A phenylalanine in a loop stood out at the binding site of the target, a bacterial response regulatory domain-containing protein. Beside it ran a helix whose alanines and isoleucines were bordered by acidic residues. The binder was a 117-residue nanobody, numbered here sequentially like the target and not by an antibody scheme. All structures and binding outcomes were computed, not measured.

Target sequence: MSKLLIVDDEVAILEALTDILSVEGYDVATAANGAEGLAHVGKNRPDLILLDLMMPVMDGQEMLRRLKDDASLRAIPVVVMSAGRVTKAELQGSRFLAKPFELDDLLNTVTAELQKASAAQEP

Starting nanobody and initial working design: QLQLVESGGGLVQAGGSMRLSCAASGFSIIWAMGWHRQAPGKQRELVAKIDLGGTYYDDSVKGRFTISRDNTKNTVYLQMNSLKVEDTAVYYCAAFALADRIAEYYWGQGTQVTVSS

Backbone model:
Amino acid sequence: MSKLLIVDDEVAILEALTDILSVEGYDVATAANGAEGLAHVGKNRPDLILLDLMMPVMDGQEMLRRLKDDASLRAIPVVVMSAGRVTKAELQGSRFLAKPFELDDLLNTVTAELQKASAAQEP
Amino acid sequence: QLQLVESGGGLVQAGGSMRLSCAASGFSIIWAMGWHRQAPGKQRELVAKIDLGGTYYDDSVKGRFTISRDNTKNTVYLQMNSLKVEDTAVYYCAAFALADRIAEYYWGQGTQVTVSS
Repeated sequence: MSKLLIVDDEVAILEALTDILSVEGYDVATAANGAEGLAHVGKNRPDLILLDLMMPVMDGQEMLRRLKDDASLRAIPVVVMSAGRVTKAELQGSRFLAKPFELDDLLNTVTAELQKASAAQEP
Repeated sequence: QLQLVESGGGLVQAGGSMRLSCAASGFSIIWAMGWHRQAPGKQRELVAKIDLGGTYYDDSVKGRFTISRDNTKNTVYLQMNSLKVEDTAVYYCAAFALADRIAEYYWGQGTQVTVSS
């Protein structure tokens, strides 16, 4: 069962994504900010992270930077969620999912990123 | 047809009370409902919301405003007490909801609240 971590400061978005993704059979955990998200990654490594960059206090961009800078964490696929424009530099090579999102776009993106990450780790 | 319909706005004297209602229809799932307001020359701001995590209030309205939800009617209410001139704004109902396989914030047309001194 693939483990997903959703990081977003909006409780309604956390609940919506949990509802949608749990029905699809994922093990879903949530964090309300980047610090909580990083603590979760340290305790229970997720297979994929859905990360909102538009959190207060630049918290999502800092979390993304720390994930990409750490060799032990950099392989975890991150899907960046945003309602606004996001530059290539802000994405740091991560997949982008626009808000509002269509359910099929969300589910296909998660499936594709998990498959890509699994294939990259095969001997 | 997707709708968020506000009611209850109008003119009230400072110190008075007013209750806003917002009825939602046509949504598959509603995860949150709430109220935002926009005063002239200012940005729209969140006033209060209710979701599974509970209720949230902006600091400027805590202790004076109460949000509640009747899930059987998909209706949210904002009880506004001890109103001040600075509460004058257009109040918008908002819902975070699923409709037509899209998860999005949906907005009502707004209702004017005017607090006279």

The first variant carried Ala103→Gly in the binder's CDR3, where alanine lay against target Phe101 and shared a backbone hydrogen bond with it. The thing to know about this mutation was that it greatly weakened the predicted interaction. No reliable bound structure emerged. Glycine can make the same backbone bond, so the lost methyl group or a floppier loop was the likelier cause.

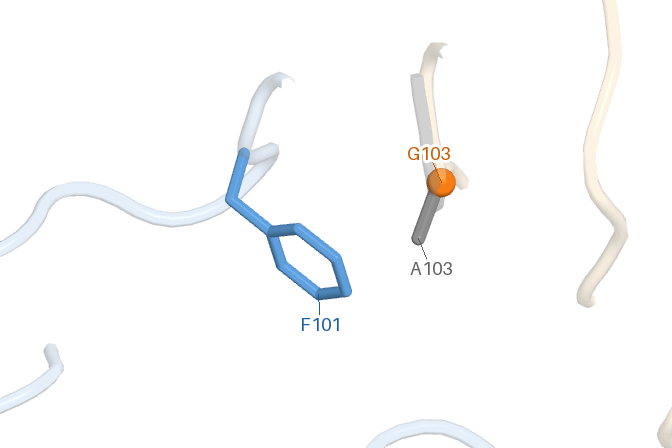
Ala103→Gly beside target Phe101, with the old side chain in gray, the new residue in orange and the target's residues in blue. Throughout, dashed lines are the polar contacts of just the one model drawn; the text follows the consensus of the predictions, so the two can differ.

Arg101→Asp changed a CDR3 arginine that rested on target Leu103, hydrogen-bonded with it backbone to backbone, and formed a salt bridge with target Asp104. Honestly, the mutant looked like a long step backward in predicted binding. It could not be placed with confidence, probably because an attraction to the target's aspartate had become a repulsion.

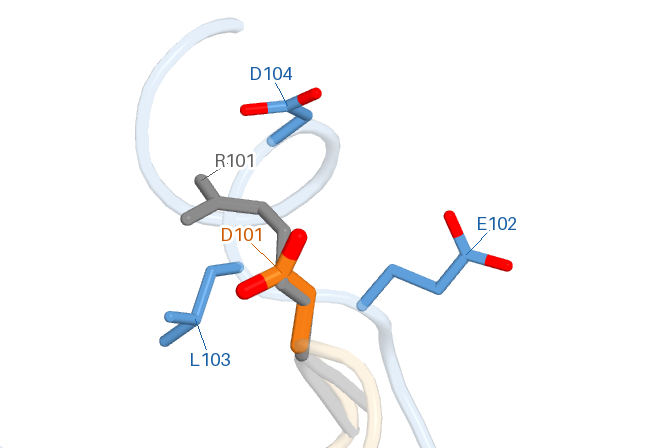
Arg101→Asp with target Glu102, Leu103 and Asp104.

Phe96→Val replaced the CDR3 ring that covered Ala12, Ile13 and Ala16 on the target helix. Carrying valine, the binder was severely impaired in modelled binding relative to the working design. Its position on the target became uncertain. Valine is hydrophobic but short, and may have been unable to reach the helix.

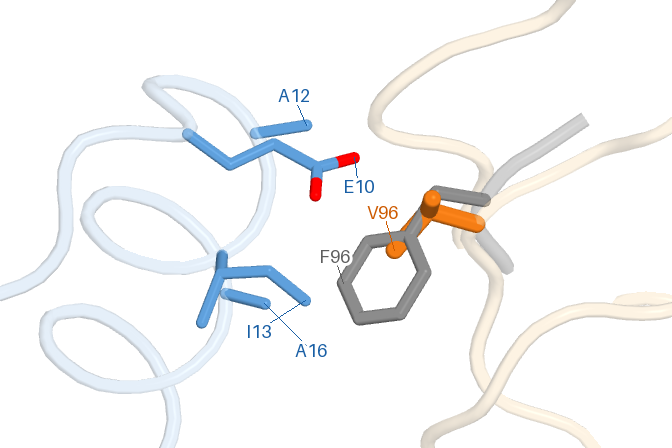
Phe96→Val with target Glu10, Ala12, Ile13 and Ala16.

The next variant combined Phe96→Asp, at the same helix contact, with Glu104→Asp, where the CDR3 glutamate leaned on target Pro100. Predicted affinity for the pair was sharply diminished, and no dependable complex formed in the model. A charge on the nonpolar helix face was a plausible cause, although this variant alone could not separate the mutations.

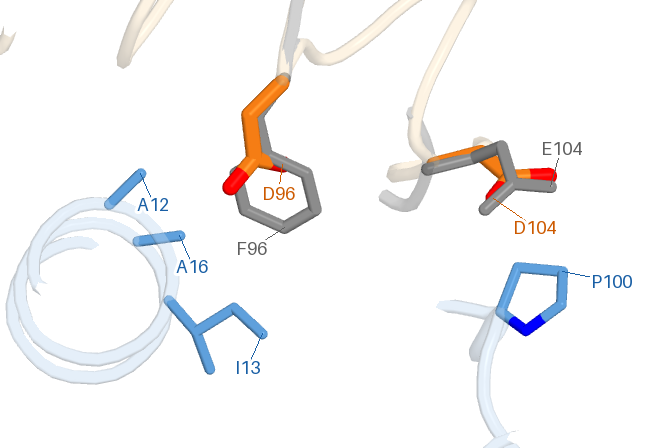
Phe96→Asp and Glu104→Asp laid onto the working design's pose, with target Ala12, Ile13, Ala16 and Pro100.

Phe96→Met again removed the ring from target Ala12, Ile13 and Ala16. The main point was that it weakened the computed interaction by a wide margin. The binding geometry was left unresolved. Hydrophobicity alone seemed insufficient, perhaps because flexible methionine is costly to hold in one shape.

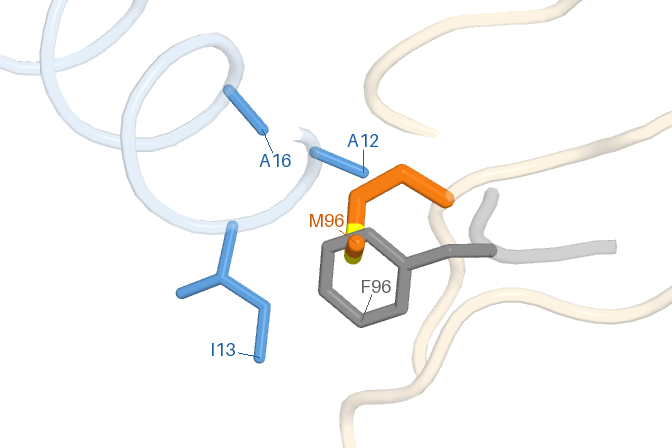
Phe96→Met with target Ala12, Ile13 and Ala16.

Ala32→Leu in CDR1 came together with Leu52→Ser in CDR2. The alanine had only grazed target Ala12, while the leucine lay against target Glu15. This mutant looked like an improvement in predicted binding and became the working design. Binder Leu32 and Trp31 now both settled on target Ala12, and Ser52 hydrogen-bonded to target Glu15, although binder Tyr105 lost its hold on target Glu10. Fuller packing, a polar partner for the glutamate, or both could have supplied the gain.

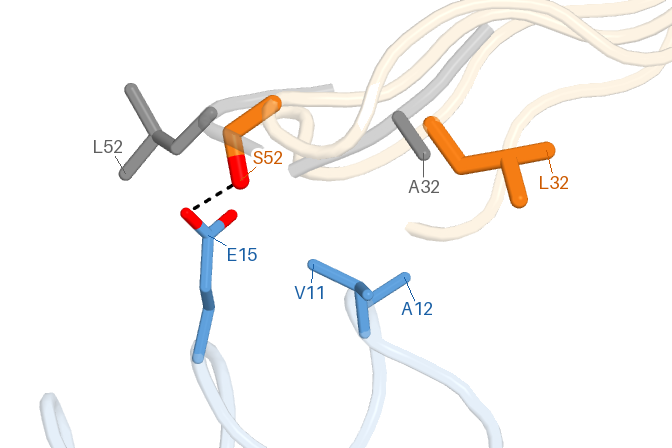
Ala32→Leu and Leu52→Ser with target Val11, Ala12 and Glu15.

Leu98→Trp enlarged a CDR3 residue that touched target Leu103. With tryptophan, the binder was predicted to bind less well than the working design. The new ring lay on target Asp19 and Ile20 instead, which suggested that it did not fit the leucine's place and that its new contacts were a poor exchange.

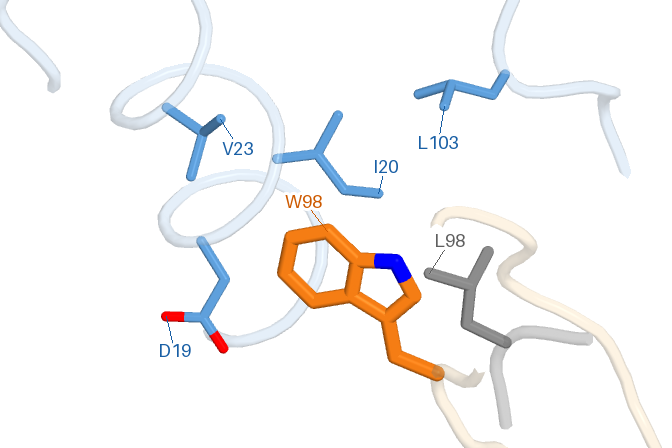
Leu98→Trp with target Asp19, Ile20, Val23 and Leu103.

Leu98→Tyr put a different aromatic in place of the same leucine beside target Leu103. Computed affinity was greatly diminished versus the working design. Tyrosine still met that target residue, so the contacts did not explain the loss.

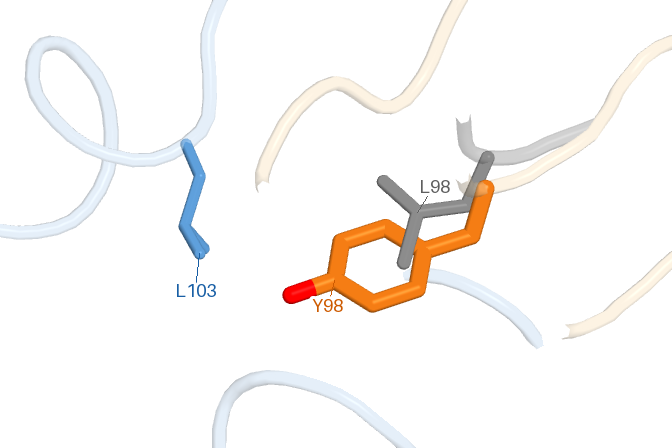
Leu98→Tyr with target Leu103.

Asp51→Ser altered a CDR2 residue that sat against target Val11. The thing to note was that it weakened the predicted interaction. Serine only brushed target Val11 and Glu15, and binder Trp31 came away from target Ala12. The aspartate may have helped to seat the neighboring CDR1 as well as making its own contact.

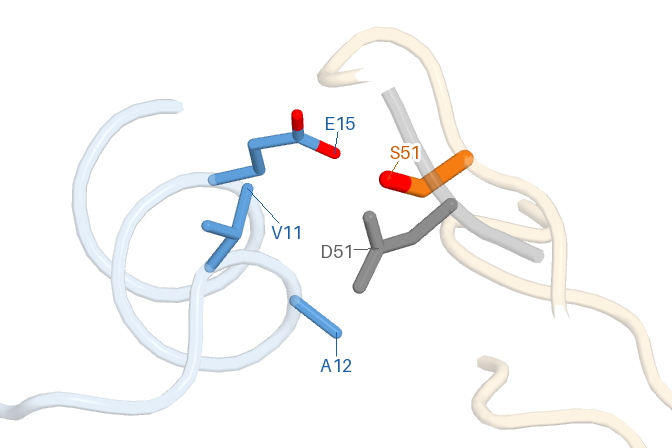
Asp51→Ser with target Val11, Ala12 and Glu15.

Ala103→Leu returned to the CDR3 alanine whose backbone bonded to that of target Phe101. In the predictions this mutant looked like a step forward, and it became the working design. Leucine kept the bond and packed against both Ala16 and Phe101 of the target, while binder Tyr105 regained its hydrogen bond and packing with target Glu10. The larger side chain probably filled a gap between the target's helix and loop.

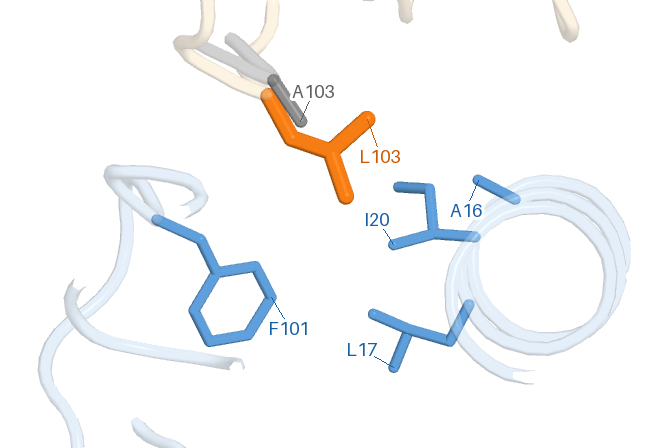
Ala103→Leu with target Ala16, Leu17, Ile20 and Phe101.

Trp31→Met in CDR1 was paired with Ile102→Met in CDR3. The tryptophan had spanned target Ala12, Glu15 and Ala16 and hydrogen-bonded to Asp19, whereas the isoleucine only skimmed target Pro100 and Phe101. Carrying both methionines, the binder was heavily impaired in predicted binding. No trustworthy arrangement of the chains was found. Losing the broad indole ring and its hydrogen bond seemed the likelier cause, but neither mutation was examined alone.

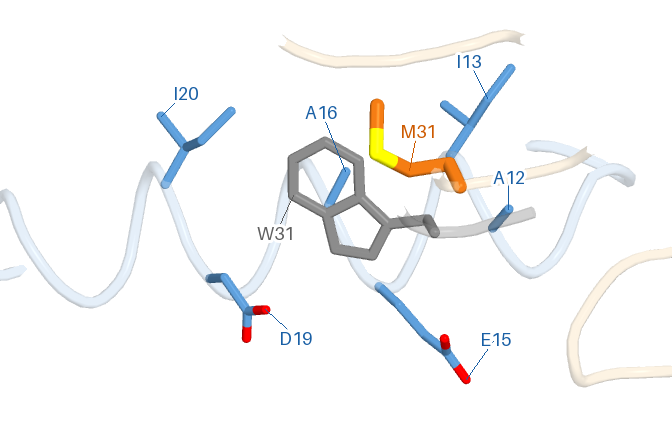
Trp31→Met with target Ala12, Ile13, Glu15, Ala16, Asp19 and Ile20.

Glu104→Asp, this time by itself, shortened the CDR3 acid resting on target Pro100. Predicted affinity improved over the working design, and the mutation was carried forward. Aspartate touched the same proline, so the contacts offered no clear reason, though a shorter chain may be easier to hold still. The result also pointed to Phe96→Asp as the trouble in the earlier pair, allowing for the changed background.

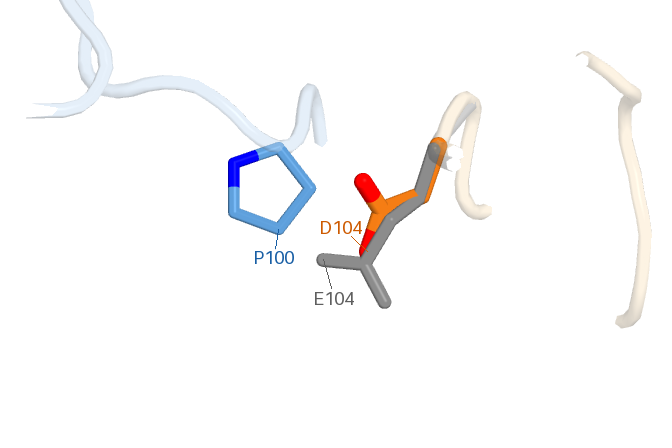
Glu104→Asp with target Pro100.

Tyr105→Ala removed the CDR3 side chain that hydrogen-bonded to target Glu10. What mattered here was that the modelled interaction weakened. Alanine made no lasting contact with the target, consistent with the tyrosine having secured this edge of the site.

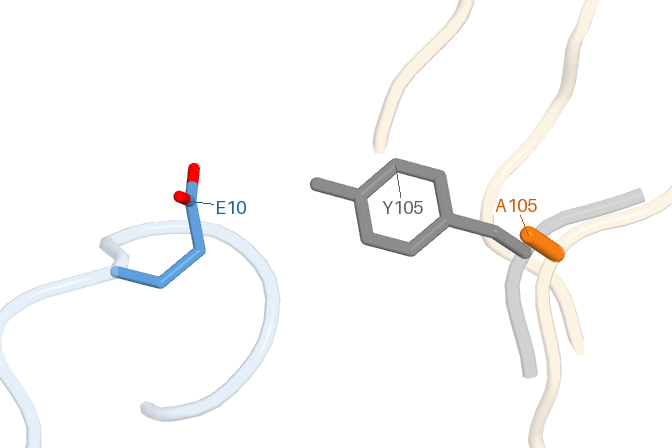
Tyr105→Ala with target Glu10.

Leu103→Tyr exchanged the binder leucine that bridged target Ala16 and Phe101 and bonded to the latter's backbone. Frankly, the mutant looked like a major setback in computed binding. The nanobody had no convincing placement on the target. A rigid ring with a polar tip was probably more than this nonpolar space could hold.

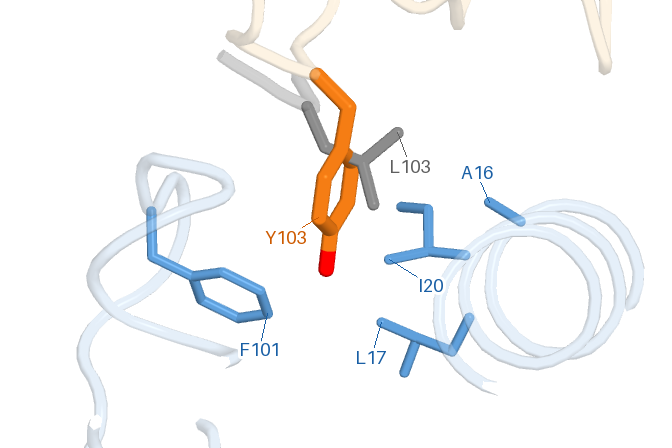
Binder Leu103→Tyr with target Ala16, Leu17, Ile20 and Phe101.

Asp104→Ile put a branched hydrocarbon where the binder's aspartate met target Pro100. Carrying it, the binder was expected to bind far less well than the working design. Isoleucine found no stable partner, and binder Leu103 shifted from target Ala16 to Ile20. Since both acids had maintained the proline contact, isoleucine may have disturbed the local shape of CDR3.

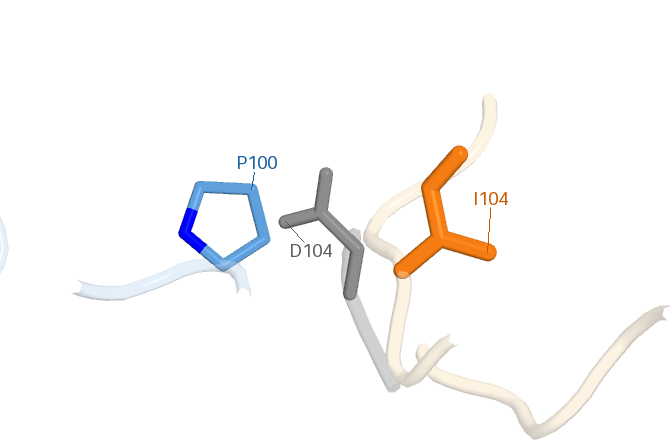
Binder Asp104→Ile with target Pro100.

Phe96→Leu replaced the CDR3 ring, which in this working design lay on target Ala12 and Ile13. Predicted affinity was roughly retained, and the working design kept phenylalanine. Leucine made the same contacts, perhaps because it reaches farther than valine and is less flexible than methionine. Those residues had been tried in the starting nanobody, however, so the intervening mutations might also have made the position more forgiving.

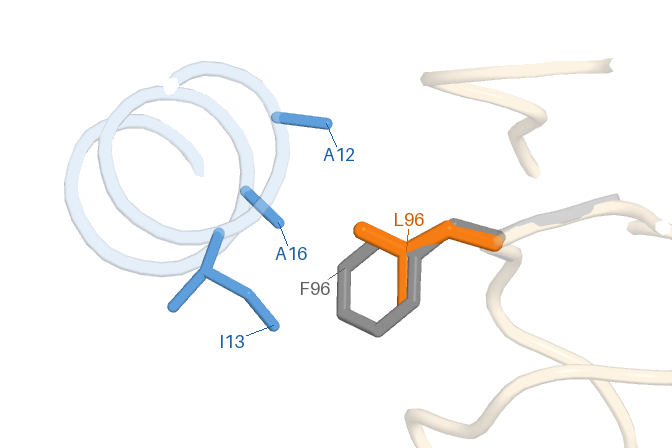
Phe96→Leu with target Ala12, Ile13 and Ala16.

Leu103→Phe placed a ring without a hydroxyl where the binder's leucine touched target Ala16 and Phe101. The thing to know was that it greatly weakened the predicted interaction. The new residue kept those contacts and the backbone bond, and also reached target Ile20 and Leu103. The added contacts did not account for a loss, but together with the tyrosine result they suggested crowding by an oversized side chain.

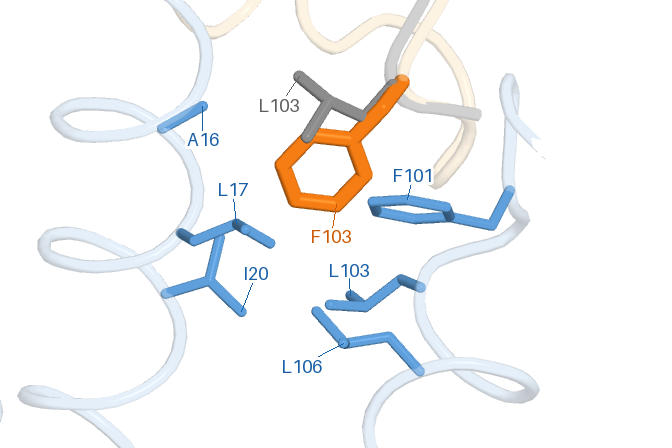
Binder Leu103→Phe with target Ala16, Leu17, Ile20, Phe101, Leu103 and Leu106.

The best design of the series carried Ala32→Leu, Leu52→Ser, Ala103→Leu and Glu104→Asp. It ranked far above the start in predicted binding, and its interface was modelled with confidence.

Its sequence: QLQLVESGGGLVQAGGSMRLSCAASGFSIIWLMGWHRQAPGKQRELVAKIDSGGTYYDDSVKGRFTISRDNTKNTVYLQMNSLKVEDTAVYYCAAFALADRILDYYWGQGTQVTVSS

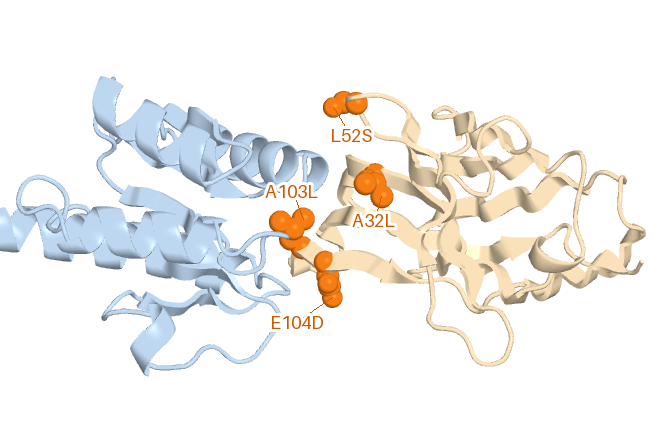
The whole final complex, with the target in pale blue, the binder in pale orange and the side chains that differ from the start as orange spheres.

Overall, the predictions favored a CDR3 that paired its backbone with target Phe101 and Leu103. Along that stretch they preferred arginine at binder position 101, opposite target Asp104, leucine at 103 between the target's helix and loop, aspartate at 104 against target Pro100, and tyrosine at 105 reaching target Glu10. Against the helix they favored phenylalanine at binder position 96, with leucine about equal in the best design, and the combination of Leu32 on target Ala12 with Ser52 at target Glu15. They also supported keeping binder Trp31, though it was changed only in a pair, and Asp51 and Leu98, though neither was a main contact in the final complex.

The predictions argued against an acid at binder position 101, glycine or an aromatic ring at 103, large aromatics at 98, isoleucine at 104, and trimming the side chains at 51 or 105. Valine, methionine and probably aspartate were disfavored at 96, at least in the starting nanobody. Modelled binding was best with hydrophobic side chains sized to the nonpolar center of the site and with hydrogen-bond donors or a positive charge facing its acidic rim.